Target, 3-dehydroquinate dehydratase from Verrucomicrobiota: MERTAEPRWGGEENGSQGPWIVGTITTARGLSFLKTTASPADLVEVRLDALLEDAVPVREVSACLAERTRPALLTLRIPDEGGRRQWAKEEREGLLEELFPVIDALDLEYRSLSQLQEWWERARLERKWRIASVHWLEGSPGRDRILECCSLLERAEPDWAKIALRLRDPEDLRALARILLDHRSQAWALMGLGPRAALSRIVLSALGSELVYGYLDEPGAAGQPSADELVDALCRVGLLAASDRRMMRAPRP

Starting design, a 66-residue minibinder: MKKKERAKKLAMVYLEIDDEDLLAEVMKISDEVYDKYPDSDNEEAQEDREKAYEKIIKLVEKYKKQ

The site is a hydrophobic patch, including target Leu173, Leu199, Val203 and Leu207, bordered by Arg174, Arg196 and Arg236. The binder's first helix covers the patch, while its acidic residues pair with the arginines. All structures and binding outcomes here are computed, not measured.

Each variant is built on the best design so far, the incumbent, and compared with it. Residues numbered above 66 belong to the target, and the rest to the binder unless stated otherwise.

## Variant 1

Lysine 2 changes to glycine, aspartate 18 to isoleucine and aspartate 35 to serine. Lys2 has no lasting target contact, but loop residue Asp18 forms a salt bridge with Arg174, as does second-helix Asp35 with Arg236.

The variant is a far weaker predicted binder. Ile18 and Ser35 only graze those arginines, so lost charge pairing is a likely cause.

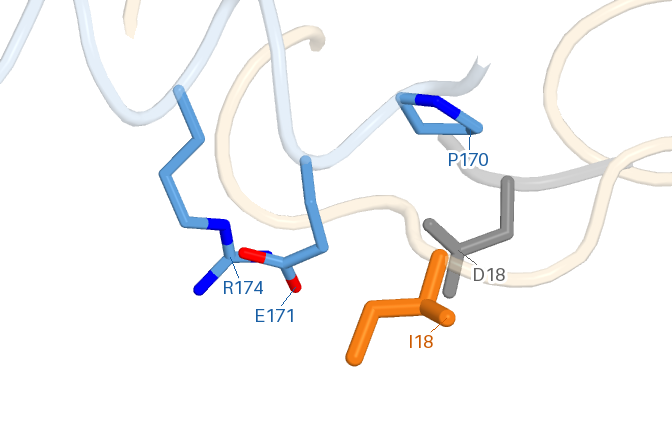
Aspartate 18 (old side chain, gray) to isoleucine (new, orange), with target Pro170, Glu171 and Arg174 (blue). Only one of the repeated predictions is pictured each time, with dashes for its possible hydrogen bonds; the description keeps to bonds found in a majority of the models.

## Variant 2

Isoleucine 17, a loop residue brushing Pro170 and Arg174, changes to methionine.

The computed effect is strongly unfavorable. Met17 finds no steady partner, the binder shifts, and Ala11 and Met12 lose their packing against Leu207. The branched isoleucine may help hold the loop in shape.

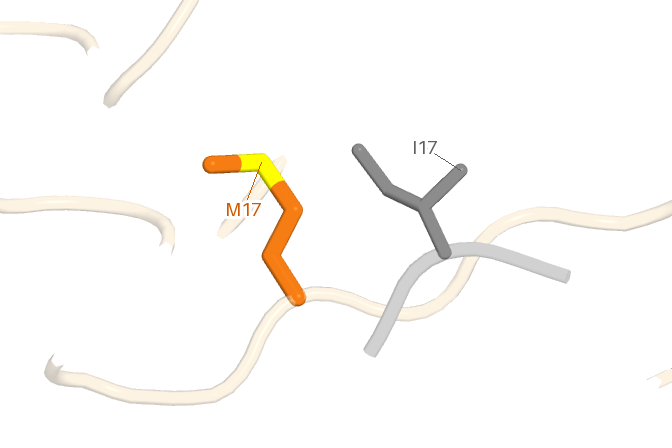
Isoleucine 17 to methionine, with the old binder overlaid on the new pose.

## Variant 3

Methionine 12 changes to phenylalanine and glutamate 54 to lysine. Met12, in the first helix, rests against Leu207, while Glu54, in the third, lies outside the interface.

Together they shift predicted binding favorably, giving a new incumbent. Phe12 reaches both Leu181 and Leu207, and Lys4 and Ser40 gain hydrogen bonds to the backbones of target Ser16 and Cys235. Broader hydrophobic coverage may help, though neither change is tested alone.

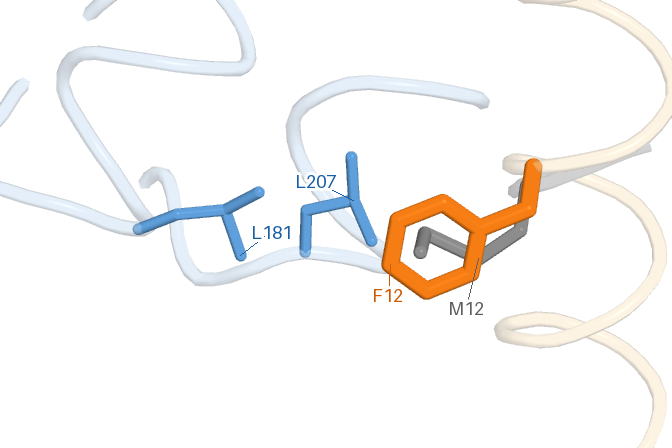
Methionine 12 to phenylalanine, with target Leu181 and Leu207.

## Variant 4

Serine 30 changes to isoleucine and aspartate 41 to glutamate. Ser30, in the second helix, has no regular target partner, and loop residue Asp41 grazes Ala242.

Binding is estimated to diminish, so the incumbent stays. Ile30 remains clear of the target and Glu41 skims Ala241, which does little to explain the loss.

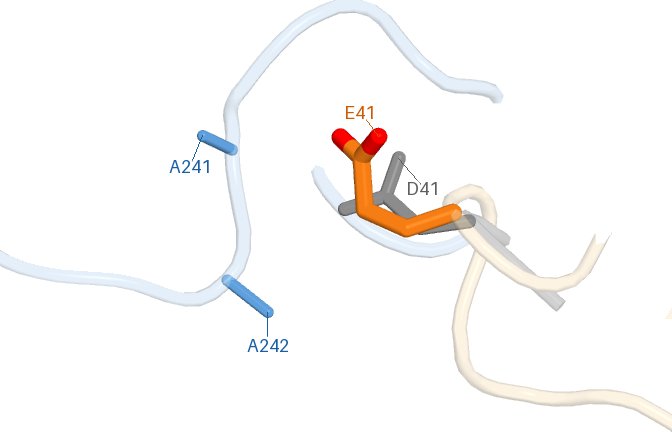
Aspartate 41 to glutamate, with target Ala241 and Ala242.

## Variant 5

Glutamate 16, lightly touching Arg174 from the first helix, changes to glutamine, and the noncontacting serine 30 again to isoleucine.

Introducing the pair is expected to lower binding. Gln16 keeps the light contact, but Ser40 loses its hydrogen bond to Cys235. Removing negative charge near an arginine could contribute, as could Ile30.

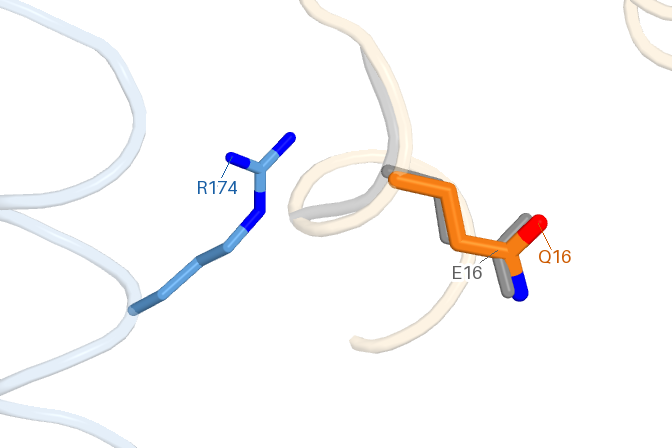
Glutamate 16 to glutamine, with target Arg174.

## Variant 6

Serine 30, still outside the interface, changes to isoleucine alone.

This variant is a weaker predicted binder. Ile30 makes no steady contact, yet Tyr14 gains Leu173 while Leu23 loses Arg196 and Leu199. In this background, the added bulk may alter how the helices settle.

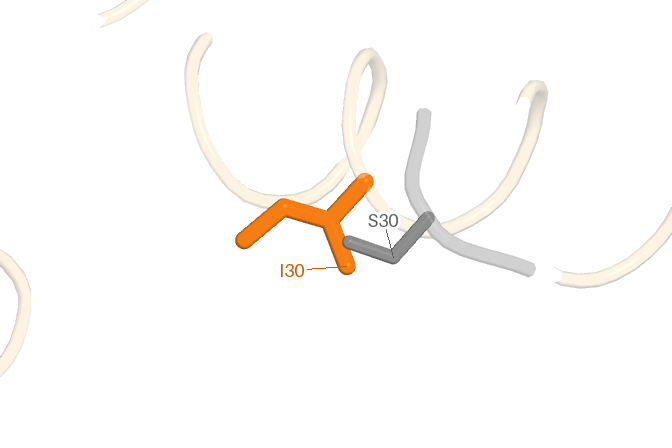
Serine 30 to isoleucine, with no target residue near enough to draw.

## Variant 7

Aspartate 41, at the edge of Ala242, changes to serine.

The predicted effect is unfavorable. Ser41 loses that contact, and Lys4 no longer bonds to target Ser16. Aspartate may suit this loop's shape, but the contacts give no firm explanation.

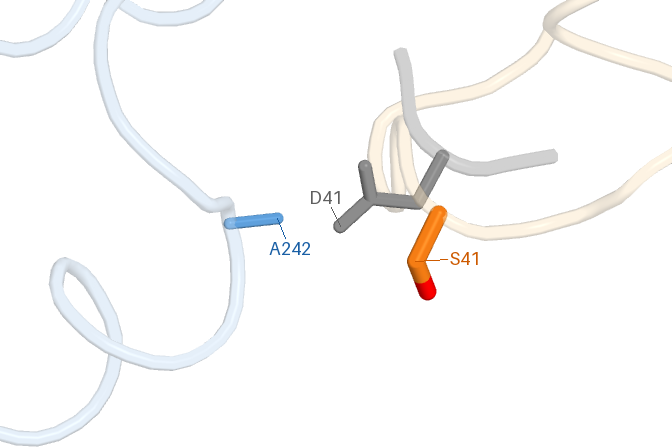
Aspartate 41 to serine, with target Ala242.

## Variant 8

Phenylalanine 12 changes to tyrosine, leucine 15 to isoleucine and aspartate 39 to glutamine. Phe12 covers Leu181 and Leu207, and loop residue Asp39 brushes Ala242 and Arg245. First-helix Leu15 nestles among Leu173, Arg174, Ala177 and Val203, its backbone hydrogen-bonded to Arg174.

Placed in the incumbent, these changes shift modelled binding sharply for the worse. The binder moves, leaving Ile15 against Ala177 and Leu181, Tyr12 against Leu207 alone, and Gln39 unpartnered. Isoleucine, branching nearer the backbone, may fit leucine's pocket poorly.

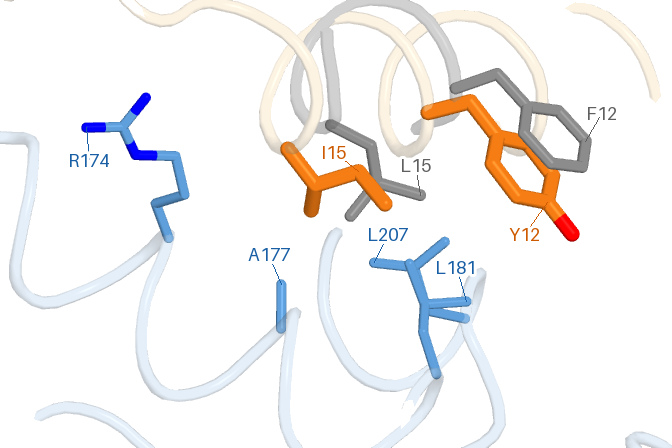
Leucine 15 to isoleucine and phenylalanine 12 to tyrosine, with target Arg174, Ala177, Leu181 and Leu207, the old binder overlaid on the new pose.

## Variant 9

Leucine 15, in that pocket, and serine 40 both change to phenylalanine. From its loop, Ser40 bonds to the Cys235 backbone and lies against Arg236.

Estimated binding diminishes greatly, and no reliable bound arrangement emerges. A ring may overfill the pocket, although losing the serine hydroxyl could also matter.

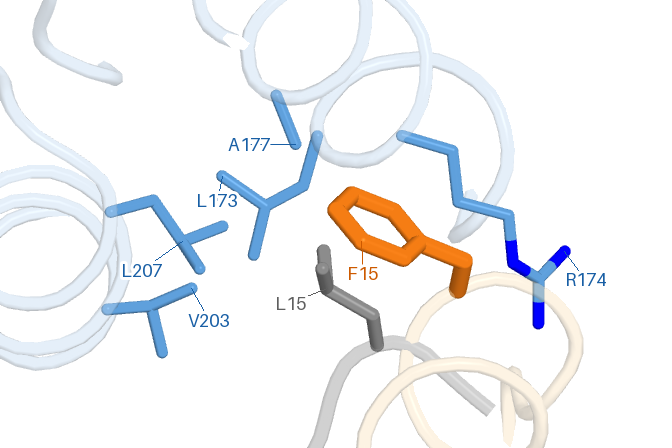
Leucine 15 to phenylalanine, overlaid on the earlier pose, with target Leu173, Arg174, Ala177, Val203 and Leu207.

## Variant 10

Arginine 6 changes to tyrosine, methionine 27 to lysine and glutamate 47 to lysine. They sit one in each helix, none in steady contact with the target.

Introducing them is predicted to raise binding, and this becomes the incumbent. The new side chains also lack steady contacts, suggesting an indirect effect. Lys3 gains Val237 and a hydrogen bond to the Arg236 backbone, and Lys4 meets target Trp9. Lys8 loses its packing against Leu207, and both hydrogen bonds from variant 3 disappear.

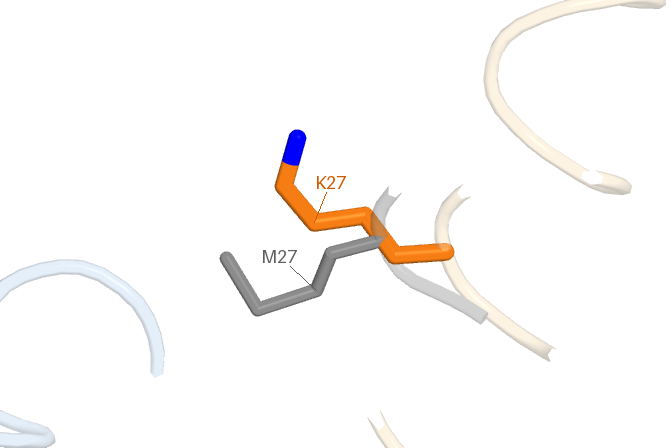
Methionine 27 to lysine, with no target residue near enough to draw.

## Variant 11

Phenylalanine 12 changes to glutamate, glutamate 20 to phenylalanine and tyrosine 53 to leucine. Phe12 covers its two leucines, second-helix Glu20 pairs with Arg196, and third-helix Tyr53 has no target partner.

The result is a much weaker predicted binder. Phe20 spreads over Arg168, Asp169, Pro170 and Arg196, but Glu12 scarcely reaches Leu207. The new packing probably cannot repay a lost salt bridge and a charge beside the hydrophobic patch.

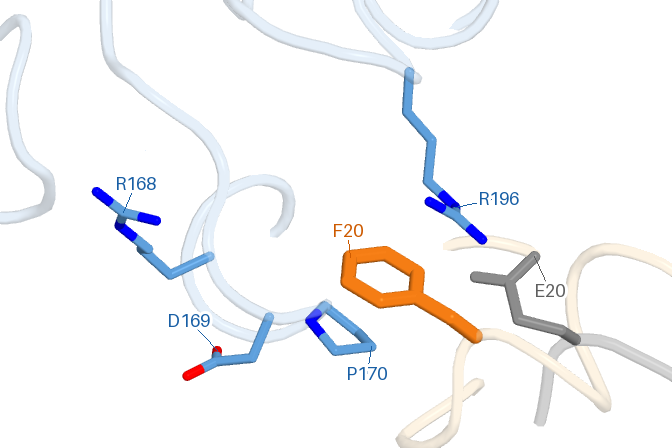
Glutamate 20 to phenylalanine, with target Arg168, Asp169, Pro170 and Arg196.

## Variant 12

Phenylalanine 12, against Leu181 and Leu207, reverts to methionine, and the noncontacting serine 30 changes to proline.

The computed effect is about neutral, so the incumbent stays. Met12 keeps only Leu207, Pro30 grazes Arg236, and Leu10 gains Val237. Either the ring matters little here or proline, usually disruptive in helices, compensates.

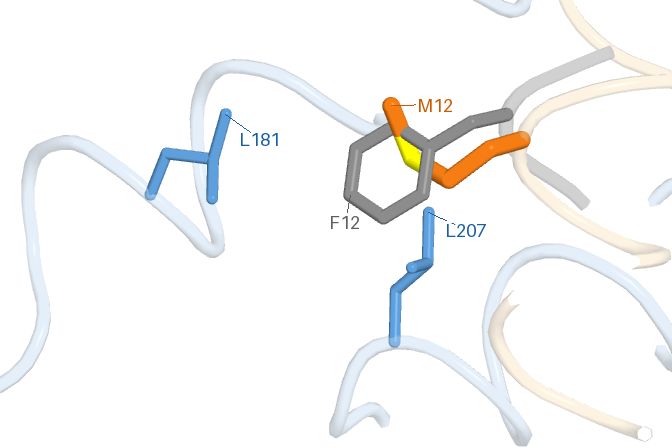
Phenylalanine 12 to methionine, with target Leu181 and Leu207.

## Variant 13

Lysine 3 changes to methionine, phenylalanine 12 to arginine and glutamate 16 to phenylalanine. Lys3 bonds to Arg236 and lies along Val237 and Gly238, Phe12 covers its leucines, and Glu16 brushes Arg174.

These changes shift predicted binding unfavorably. Met3 keeps the packing without the hydrogen bond, Arg12 meets only Leu207, and Phe16 leans on Arg174. Charge at position 12 is again a plausible cost.

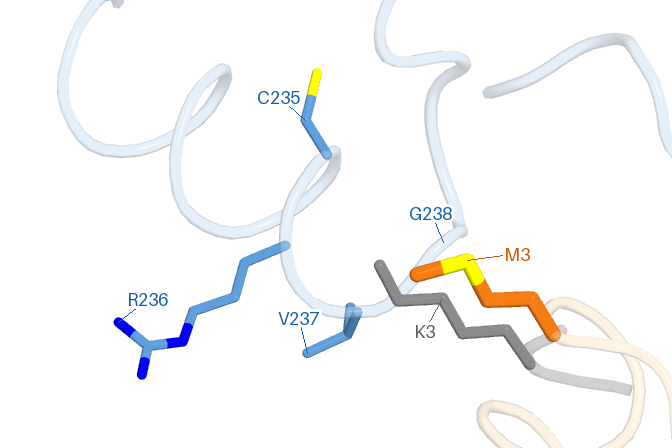
Lysine 3 to methionine, with target Cys235, Arg236, Val237 and Gly238.

## Variant 14

Lysine 8 changes to valine and tyrosine 34 to tryptophan. First-helix Lys8 skims Ala206, while second-helix Tyr34 rests on Arg236 and Val237.

Binding is estimated to fall steeply, and the binder cannot be placed with confidence. Tryptophan may be too bulky, or valine may weaken the first helix.

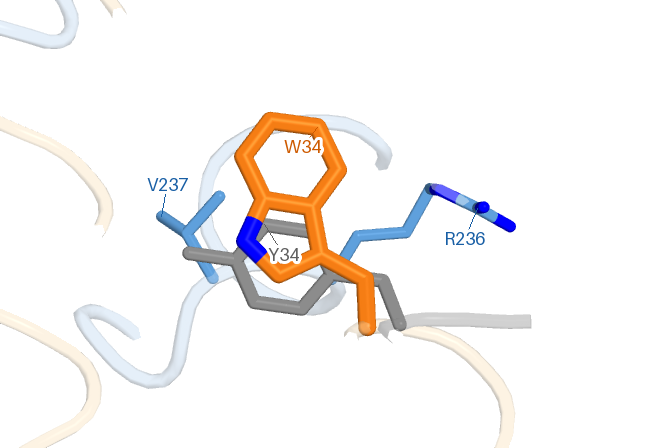
Tyrosine 34 to tryptophan, with target Arg236 and Val237.

## Variant 15

Serine 30, without a steady target partner, changes to isoleucine, now alongside Tyr6, Lys27 and Lys47.

Introducing it is expected to raise binding, and it is carried forward. Ile30 grazes Arg236 and Val237, Leu10 gains Val237, and Asp18 forms a salt bridge and a backbone hydrogen bond with Arg196. Lys3 and Lys4 lose the contacts gained in variant 10. The same change hurt in variant 6, so the intervening changes presumably let its bulk settle differently.

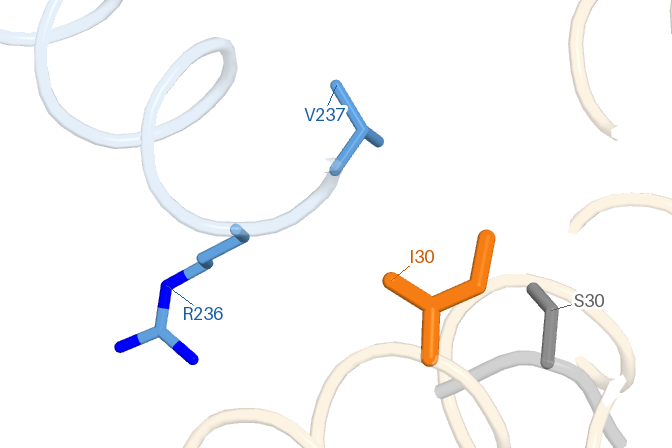
Serine 30 to isoleucine, with target Arg236 and Val237.

## Variant 16

Tyrosine 34, now against Cys235 and Arg236, changes to glutamine.

The variant is a far weaker predicted binder. Gln34 retains only Arg236, Leu10 leaves Val237, and the Asp18 salt bridge and an Asp39 hydrogen bond to Ala242 break. The tyrosine ring seems to brace the wider interface.

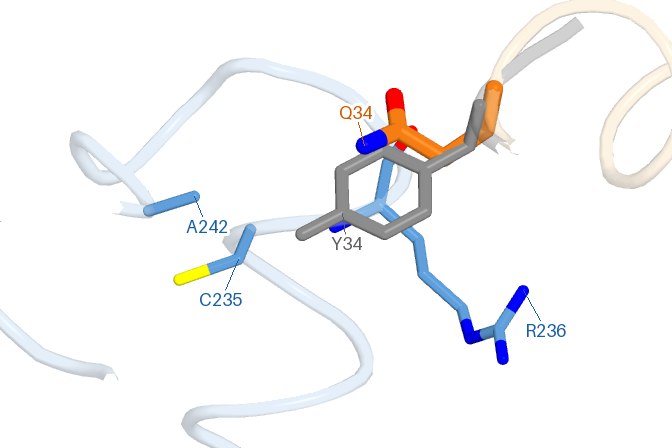
Tyrosine 34 to glutamine, with target Cys235, Arg236 and Ala242.

## Variant 17

Tyrosine 6, brushing Arg236 and Val237, changes to leucine, and glutamate 16, brushing Arg174, to methionine.

The modelled effect is strongly unfavorable. Leu6 loses contact, Met16 still grazes Arg174, Leu10 leaves Val237, and Asp18 switches from Arg196 to Arg174. One or both original residues may help position the binder.

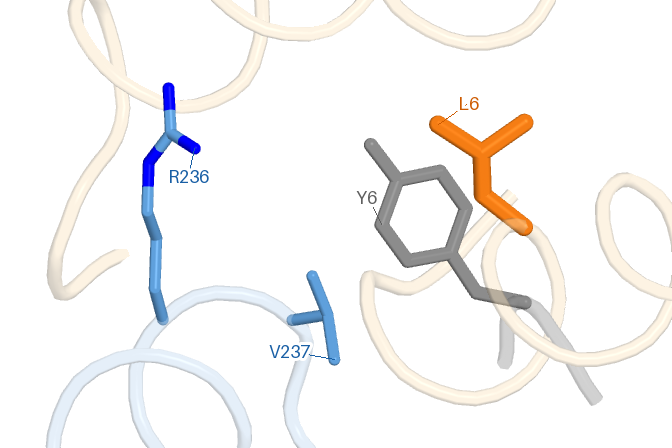
Tyrosine 6 to leucine, with target Arg236 and Val237.

## Variant 18

Alanine 11, pressed against Val203 and Leu207 from the first helix, changes to methionine.

This change shifts predicted binding far downward, leaving no dependable pose. The helix probably lies too close to the target to admit a long side chain.

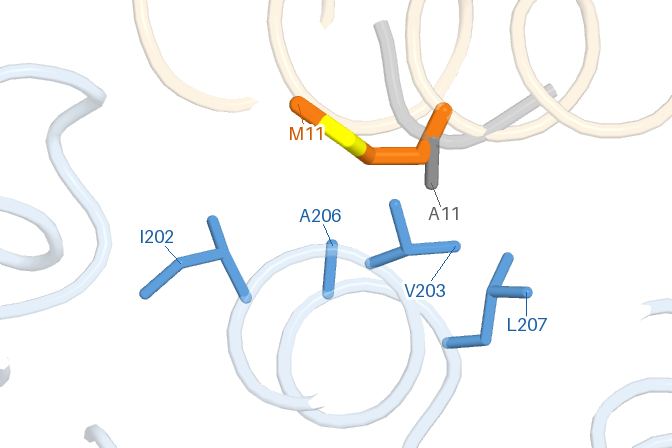
Alanine 11 to methionine, with target Ile202, Val203, Ala206 and Leu207.

## What the target wants

The best design, with far stronger predicted binding than the start, is variant 15: MKKKEYAKKLAFVYLEIDDEDLLAEVKKIIDEVYDKYPDSDNEEAQKDREKAYKKIIKLVEKYKKQ

It carries Tyr6, Phe12, Lys27, Ile30, Lys47 and Lys54, and its interface is modelled with confidence.

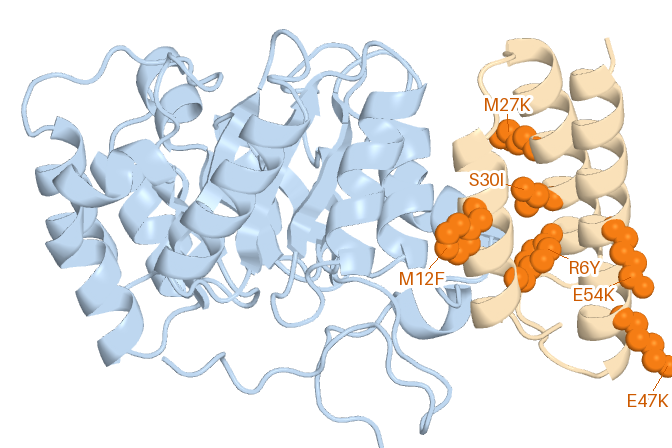
The final complex, with the target pale blue, the binder pale orange and changed side chains as orange spheres.

The predictions favor a closely fitted hydrophobic first helix: small alanine at 11, leucine in the pocket at 15, and an uncharged, nonpolar side chain such as phenylalanine or methionine at 12. Tyr14 and Leu23 cover Leu199, though neither is varied. At the rim, they favor acids at 18, 20 and 35 facing the target's arginines, isoleucine at 17, aspartate at 41, and tyrosine at 34 against Arg236.

They argue against added bulk at 11 and, less certainly because other changes came along, against larger rings at 15 or 34, charge at 12, and loss of the rim's salt bridges. Isoleucine at 30 is favored only in the background carrying Tyr6, Lys27 and Lys47, so these are best kept together.